Reshaping a minibinder against a UVR domain-containing protein

The surface covered by this binder lay mostly along the helices of a UVR domain-containing protein, where nonpolar side chains ran between charged and polar ones. The binder, a 94-residue miniprotein, met it with its first two helices and the loop between them.

Target sequence, possibly one domain of the full protein: MTDRTRLEQRLAWALHGIRQSWGYADSARQVLDQLADAFPGEVEAAARISHLEGELRSMEFQRDTARAQLRAHIARAERKAERQ

Starting binder: SEETVEIKATRQELVNLAQLFFKGIQALVKEHKKNGESLSSDEVTDMILFLLFFGDHAIEAKKNGDEVTITISKKDHEKLIKLKNKFKKVLESQ

Folding the sequences together gives this model.
Amino acid sequence: MTDRTRLEQRLAWALHGIRQSWGYADSARQVLDQLADAFPGEVEAAARISHLEGELRSMEFQRDTARAQLRAHIARAERKAERQ
Amino acid sequence: SEETVEIKATRQELVNLAQLFFKGIQALVKEHKKNGESLSSDEVTDMILFLLFFGDHAIEAKKNGDEVTITISKKDHEKLIKLKNKFKKVLESQ
């Protein structure tokens, strides 16, 4: 999936959240196409930034999950050692 | 910048902002095609990202009692205000 296609989907989702008329995907594509006619690099930049922000959030979630799992593991090992 | 502001916003306020930006973008693109001066390259990326920002927070507000606390940099807040005023002006001229 390209950065542009992902941006279109995110924008359609945002427009859905503001309860615009039906056809949200067409509206998002229309706006981005109109902007890209004159400002293709700027639309591409928005798509890239949106993608990188999503990747950052995913990495932060993975790190927090791993930290929680490690803490649970250490607590379990300590509890086992105490019973010995 | 490193400075941030916190803004409490209702879901409806976020919806109103997103509608303003959506309609304002369409109006400015139309004017830009006619006379070539209504949009600058610096503004285009920002207005797209703000639309996503408003939509994402409106969805979050819906999950949390129709309110959300938004943290935004002071610099981005100033950009938001400038774009909001620009869109209001273009829509009033129609």
């Amino acid at each position: 999936m390209t950065d542009r296609t992902r941006l279109e989907q995110r924008l359609a989702w945002a427009l859905h959240g503001i309860r615009q008329s039906w056809g949200y995907a067409d509206s998002a594509r229309q706006v981005l196409d109109q902007l890209a006619d004159a400002f293709p690099g700027e639309v591409e930049a928005a798509a890239r930034i949106s993608h990188l922000e999503g990747e950052l959030r995913s990495m932060e979630f993975q790190r927090d999950t791993a930290r929680a799992q490690l803490r649970a593991h250490i607590a379990r090992a300590e509890r086992k050692a105490e019973r010995q | 910048s490193e400075e941030t502001v916190e803004i409490k916003a209702t879901r409806q306020e976020l919806v109103n902002l997103a509608q303003l930006f959506f309609k304002g973008i369409q109006a400015l693109v139309k004017e830009h095609k006619k006379n070539g001066e209504s949009l600058s390259s610096d503004e285009v990326t920002d207005m797209i990202l703000f639309l996503l920002f408003f939509g994402d927070h409106a969805i979050e507000a819906k999950k949390n009692g129709d309110e959300v606390t938004i943290t935004i940099s002071k610099k981005d807040h100033e950009k938001l205000i400038k774009l909001k005023n620009k869109f209001k002006k273009v829509l009033e001229s129609q």

All structures here were predicted, and every verdict on binding was computed from their interfaces, not measured. Each round applied several swaps together to the incumbent, the best design so far.

Round 1 tried Gln19→Arg + Lys33→Leu + Ile48→Lys, and the predicted effect was strongly negative. The variant could not be placed reliably on the target. Binder Ile48, on the second helix, had nestled among target Leu7, Leu32, Leu35, Val43 and Ala46, so burying a charge there was a likely cause. Removing the salt bridge from binder Lys33 to target Asp37 may have contributed. The starting design stayed.

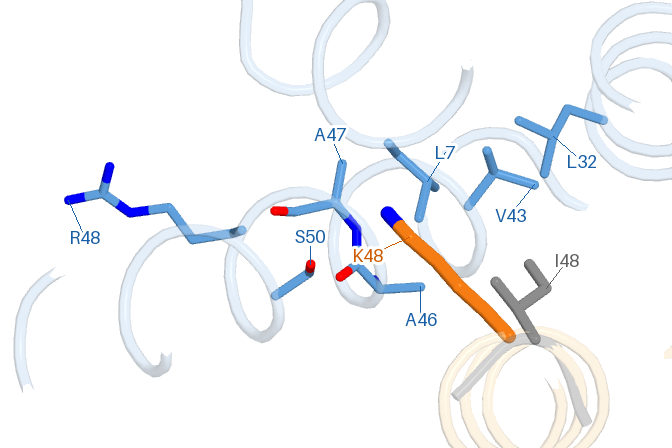
Ile48→Lys, laid onto the starting pose near target Leu7, Leu32, Val43 and Ala46, with the old side chain gray, the new one orange and target residues blue. Dashes in these pictures mark polar contacts in a single prediction; the text follows the consensus of the predictions, so the two can differ.

In round 2, Ile25→Arg + Leu49→Met + Leu51→Tyr was computed to be highly unfavorable and was dropped. No trustworthy complex emerged. Binder Ile25, on the first helix, had touched target Leu35, and binder Leu51, on the second, target Leu11. A charge and a bulky phenol plausibly suited these leucines poorly.

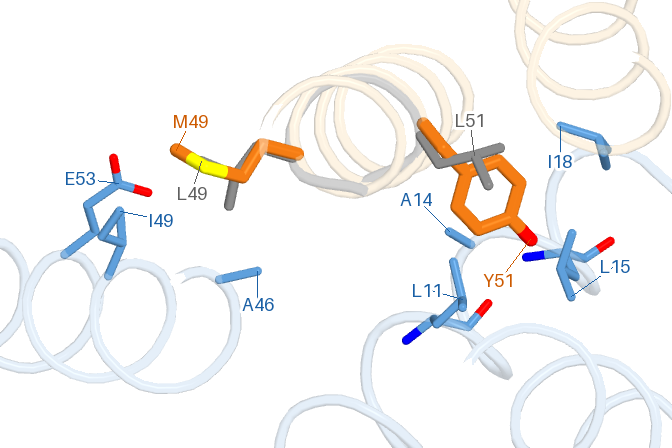
Leu49→Met + Leu51→Tyr, laid onto the starting pose near target Leu11, Ala46 and Ile49.

With Arg11→Lys + Gln26→Glu + His32→Glu in round 3, the modelled interface deteriorated, and the incumbent remained. All three lay on the first helix. Lysine lost the arginine's hydrogen bond to the backbone of target Gly17, while binder Glu32 set a negative charge against the ring of target Phe39. Either could have been costly.

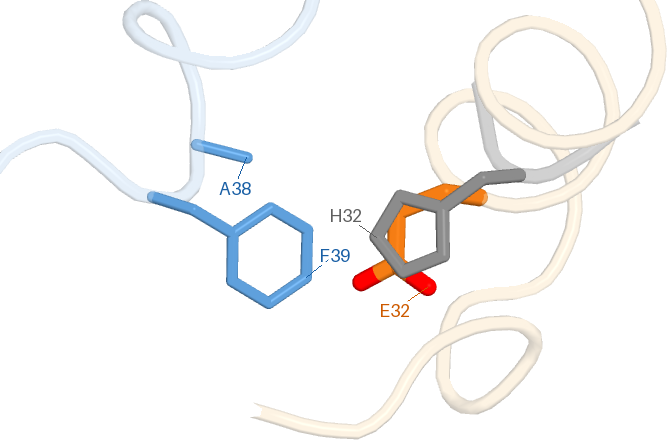
His32→Glu beside target Ala38 and Phe39.

Round 4, Phe22→Leu + Ser40→Ala + Val44→Thr, was predicted to diminish binding and was discarded. On the first helix, the smaller leucine kept target Leu15 but lost Ser27 and Val31. On the second, threonine replaced a methyl with a hydroxyl and lost target Leu35. Binder Leu39 also left target Phe39, so thinner nonpolar coverage was a reasonable explanation.

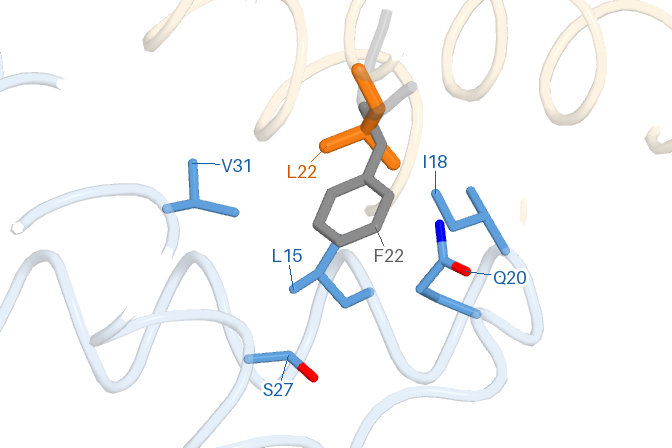
Phe22→Leu among target Leu15, Ser27 and Val31.

Round 5 introduced Ile25→Phe + Leu52→Tyr, and the modelled interface deteriorated sharply. With no dependable binding arrangement, the variant was set aside. Binder Leu52, on the second helix, had fitted against target Leu7, Arg10 and Leu11. An aromatic ring may have been too bulky there, at binder position 25, or at both.

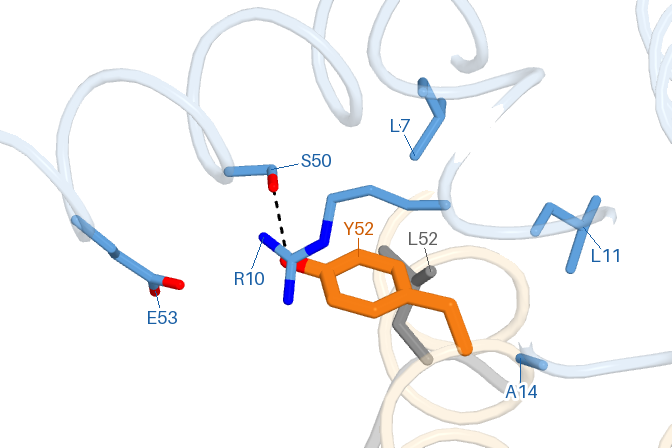
Leu52→Tyr near target Leu7, Arg10 and Leu11.

For Thr45→Pro + Ile59→Asn in round 6, the predicted effect was positive, and both second-helix swaps entered the incumbent. Proline gave up a hydrogen bond to the backbone of target Glu42 and rested against that residue and Ala46. Asparagine traded packing on target Trp13 for glancing contacts. These changes did not readily explain the gain, though proline may have stiffened the early part of the helix.

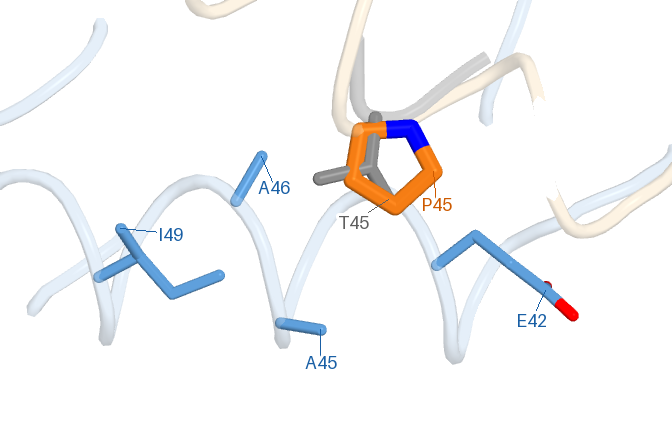
Thr45→Pro facing target Glu42, Ala45 and Ala46.

Round 7 made Gln19→Lys + Phe22→Gln + Lys23→Asp, which was computed to be roughly neutral and was not kept. Binder Phe22 had been lying against target Leu15, Trp22 and Val31, which glutamine only grazed. Binder position 19 also loosened from target Trp22, and position 23 stayed out of contact. Why the lost packing cost so little was unclear.

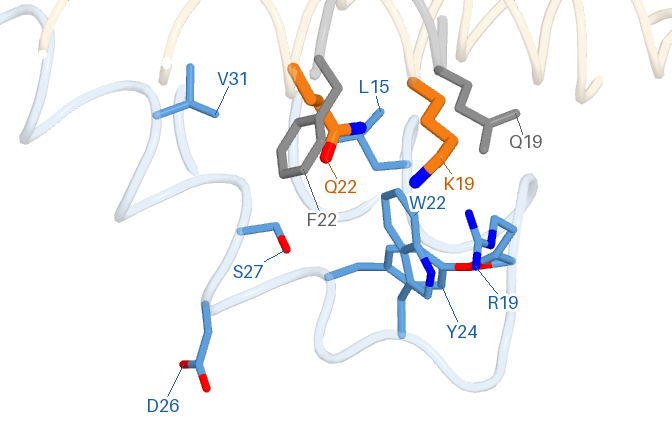
Phe22→Gln + Gln19→Lys near target Leu15, Arg19, Trp22 and Val31.

Arg11→Lys + Gln12→Glu + Asp42→Glu, in round 8, left predicted binding about the same. Binder Arg11 had by then only brushed target Gly17 and Gln20, and the other two positions had no lasting contact before or after. There was apparently little to lose, and the incumbent stood.

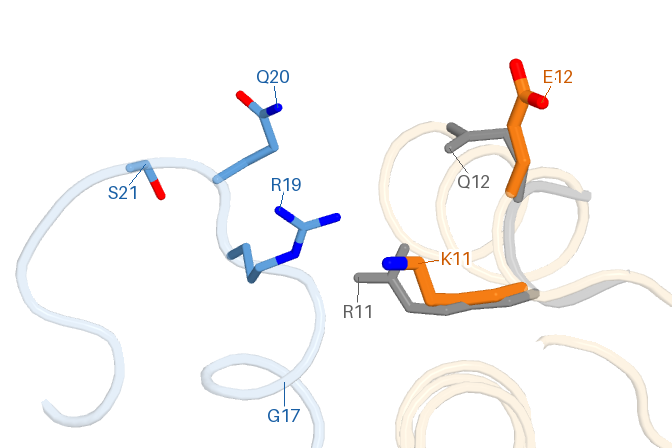
Arg11→Lys + Gln12→Glu near target Gly17, Arg19 and Gln20.

Round 9 combined Val15→Ala + Pro45→Thr + Asn59→Lys, with a negative predicted effect. Alanine, on the first helix, still reached target Ile18, threonine recovered its hydrogen bond to target Glu42, and lysine lay on target Trp13. However, binder Val29 lost target Gln34 and Leu35. The result supported keeping the round 6 pair without showing which member mattered.

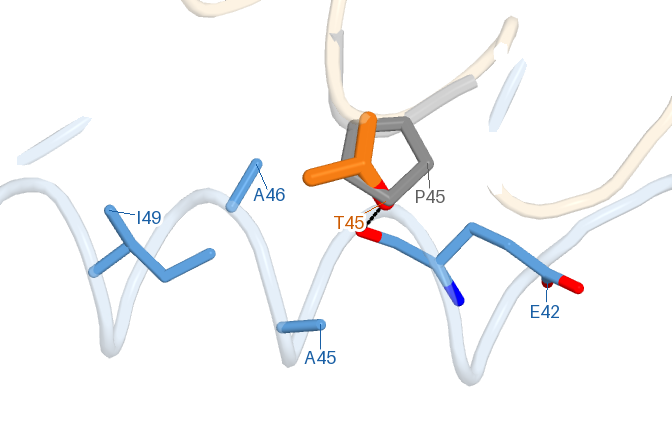
Pro45→Thr beside target Glu42 and Ala46.

In round 10, Phe22→Tyr + Ile48→Thr was computed to be unfavorable and was rejected. Tyrosine formed a hydrogen bond to target Ser27 but lost the phenylalanine's nonpolar partners. Threonine kept only Ala46 of the target cluster that had surrounded isoleucine, suggesting that a small polar residue filled that space poorly.

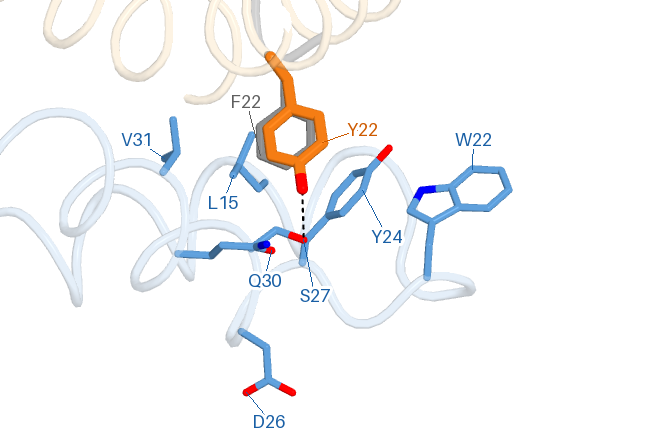
Phe22→Tyr among target Leu15, Trp22, Ser27 and Val31.

Round 11, Lys23→Trp + Val44→Leu, was predicted to diminish binding greatly. No reliable complex was obtained, and the incumbent held. Binder Val44 had sat against target Leu35, Phe39 and Glu42, where the longer leucine may not have fitted. Binder Lys23 had lacked a steady partner, but a large tryptophan there could also have been disruptive.

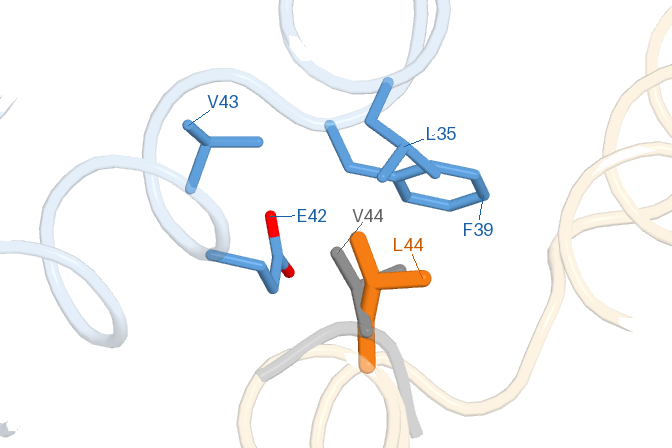
Val44→Leu near target Leu35, Phe39 and Glu42.

The predicted effect of Arg11→Lys + Lys33→Glu + Leu52→Gln in round 12 was negligible, and none was carried forward. Binder Gln52 stayed against target Arg10 but lost Leu11, while binder Glu33, on the first helix, came near the like charge of target Asp37. Position 52 thus seemed able to accept a flexible polar side chain.

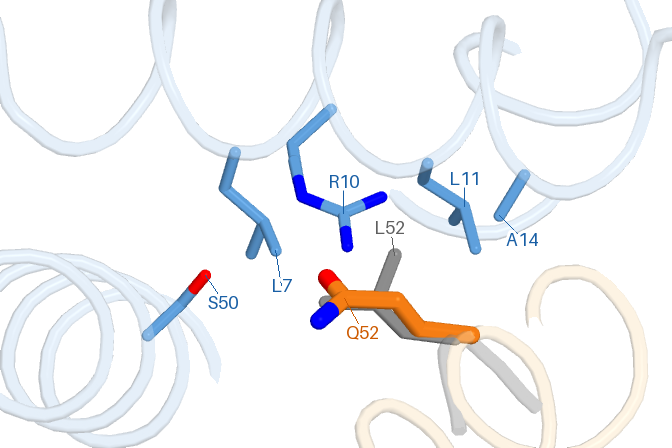
Leu52→Gln beside target Leu7, Arg10 and Leu11.

Round 13 brought Leu51→Lys + Asp56→His + Lys62→Gln, computed to be very unfavorable. The variant had no credible placement and was abandoned. Along the binder's second helix, Leu51 had covered target Leu11 and Leu15, and Asp56 had formed a salt bridge with target Arg10. Putting a charge among leucines while removing an ion pair offered two plausible causes.

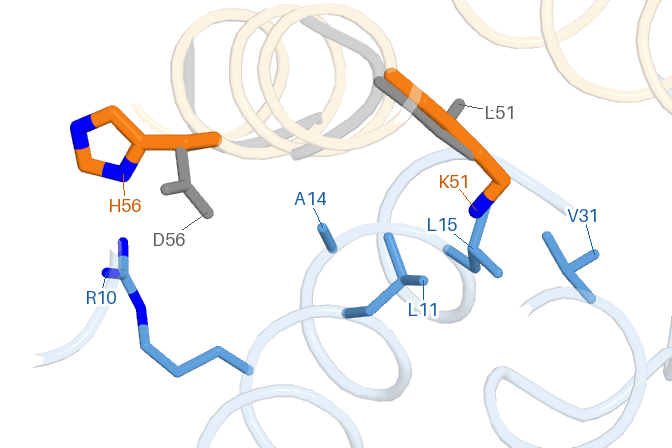
Leu51→Lys + Asp56→His, laid onto the earlier pose near target Arg10, Leu11 and Leu15.

After Val15→Ile + Ile25→Ser in round 14, the modelled interface was about as good as before, so the incumbent stayed. Binder Ile15 kept valine's contact with target Ile18. Serine no longer reached target Leu35, but binder Met47 now did, perhaps compensating.

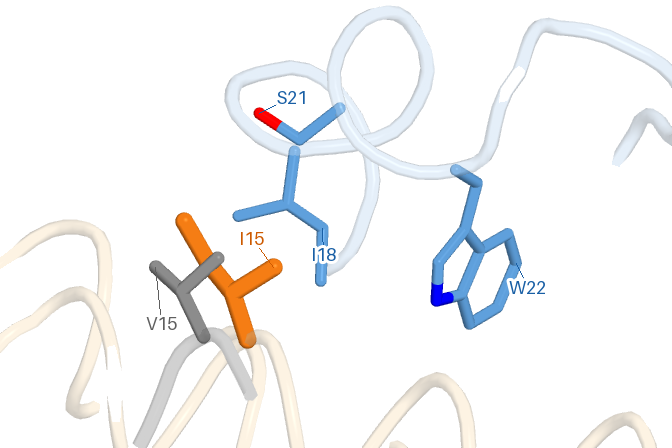
Val15→Ile near target Ile18, Ser21 and Trp22.

Round 15 tried Gln26→Phe + Leu39→Ile + Ser41→Pro, which was predicted to boost binding and became the incumbent. On the first helix, glutamine had only skimmed target Gln34, whereas phenylalanine spread across Gln30, Val31 and Gln34. Binder Ile25 also gained target Val31. The loop isoleucine and second-helix proline kept their predecessors' partners. The ring's broader coverage was the most visible explanation, although proline may have helped by steadying the start of its helix.

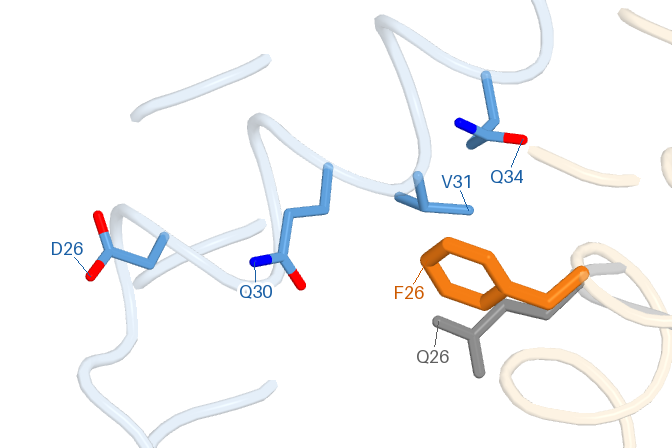
Gln26→Phe facing target Gln30, Val31 and Gln34.

With Gln12→Glu + Ala18→Gly + Val29→Leu in round 16, the modelled interface improved, and all three first-helix swaps were kept. Binder Glu12 formed a salt bridge with target Arg19, the longer Leu29 reached target Leu35 as well as Gln34, and Gly18 remained marginal. The same glutamate had found no partner in round 8, so any benefit probably depended on its surroundings.

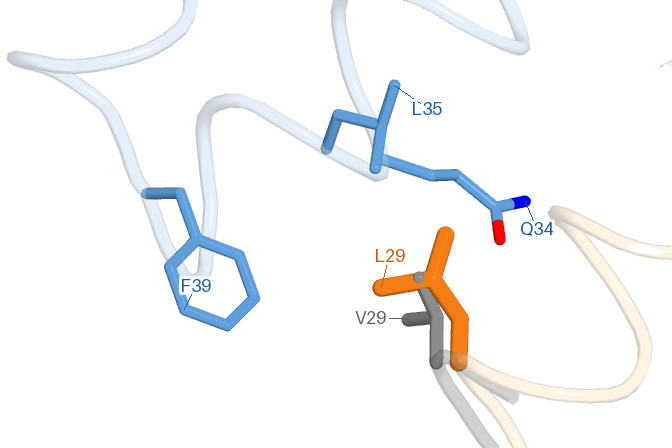
Val29→Leu beside target Gln34, Leu35 and Phe39.

Round 17, Gln19→Trp + Phe22→Tyr + Ile48→Tyr, had a large negative predicted effect and was not adopted. Binder Tyr22 again made a hydrogen bond to target Ser27, but binder Tyr48 touched only target Ala46, and the salt bridge to target Arg19 disappeared. Tyrosine was probably too large for the hollow that isoleucine had filled.

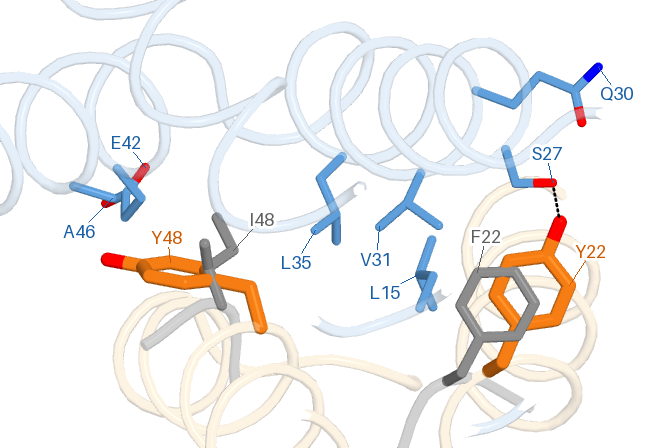
Phe22→Tyr + Ile48→Tyr with target Leu15, Ser27, Val31 and Ala46.

Under Pro45→Ala + Leu52→Phe + Asp56→Glu in round 18, the modelled interface deteriorated severely, leaving the incumbent in place. Phenylalanine kept leucine's partners and glutamate still paired with target Arg10, but alanine scarcely reached target Ala46. Binder Ile48 lost target Leu7 and Val43, suggesting that the swaps had unseated the second helix.

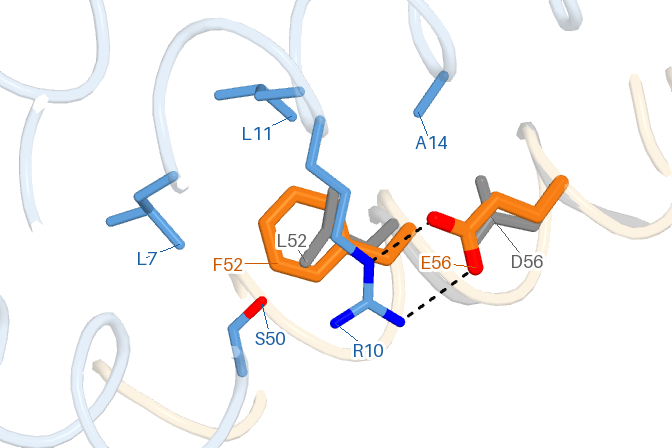
Leu52→Phe + Asp56→Glu near target Leu7, Arg10 and Leu11.

Round 19 made Glu12→Gln + Gln19→Tyr + Asn59→Val, which was predicted to diminish binding and was dropped. Each swap removed a polar link to the target: respectively, the salt bridge to Arg19 and the hydrogen bonds that had formed to the backbones of Ile18 and Trp13. Any of these losses could have mattered.

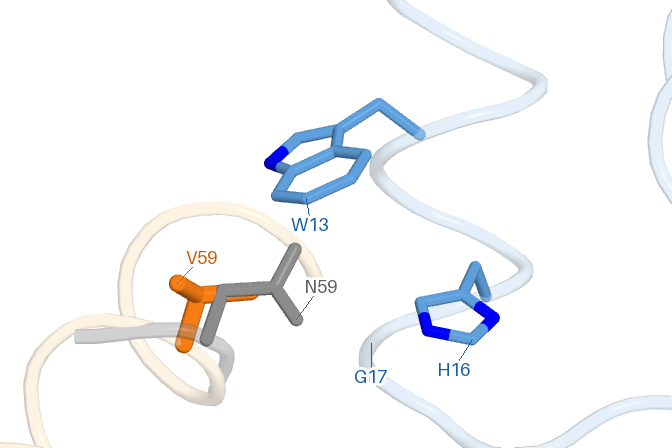
Asn59→Val near target Trp13, His16 and Gly17.

The best design overall was the incumbent from round 16, computed to be far more favorable than the start. It carried Gln12→Glu + Ala18→Gly + Gln26→Phe + Val29→Leu + Leu39→Ile + Ser41→Pro + Thr45→Pro + Ile59→Asn.

Final binder: SEETVEIKATREELVNLGQLFFKGIFALLKEHKKNGESISPDEVPDMILFLLFFGDHANEAKKNGDEVTITISKKDHEKLIKLKNKFKKVLESQ

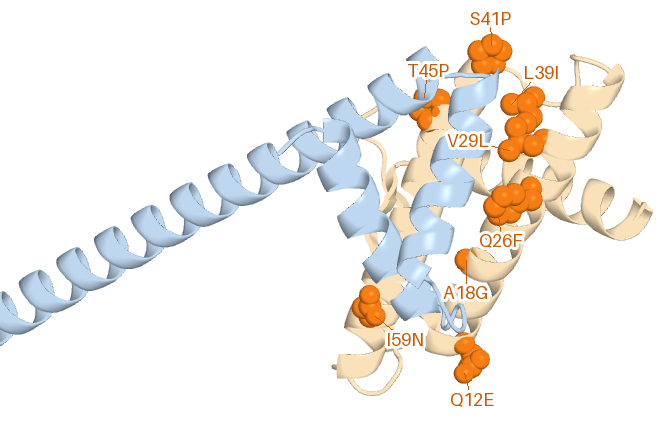
The final complex, with the target pale blue, the binder pale orange and side chains that differ from the start as orange spheres.

Because swaps always came in groups, preferences at single positions remained inferences. The predictions favored an aliphatic core on the binder's second helix: Ile48 among target Leu7, Leu32, Leu35, Val43 and Ala46, with binder Leu51 on target Leu11 and Leu15, and binder Val44 by target Phe39. They also favored binder prolines at 41 and 45, and nonpolar coverage of the target stretch from Gln30 to Leu35 by binder Phe26 and Leu29.

Around that core, the predictions favored matched polar partners: binder Glu12 and Asp56 for target Arg19 and Arg10, and amides at binder positions 19 and 59 for the target backbone. Glutamine at binder position 22 or 52 and serine at 25 were tolerated. The choices to avoid, by these predictions, were positive charges at binder positions 25, 48 and 51, aromatic rings at those positions or 52, and departures from the size and nonpolar character of Val44 and Ile48.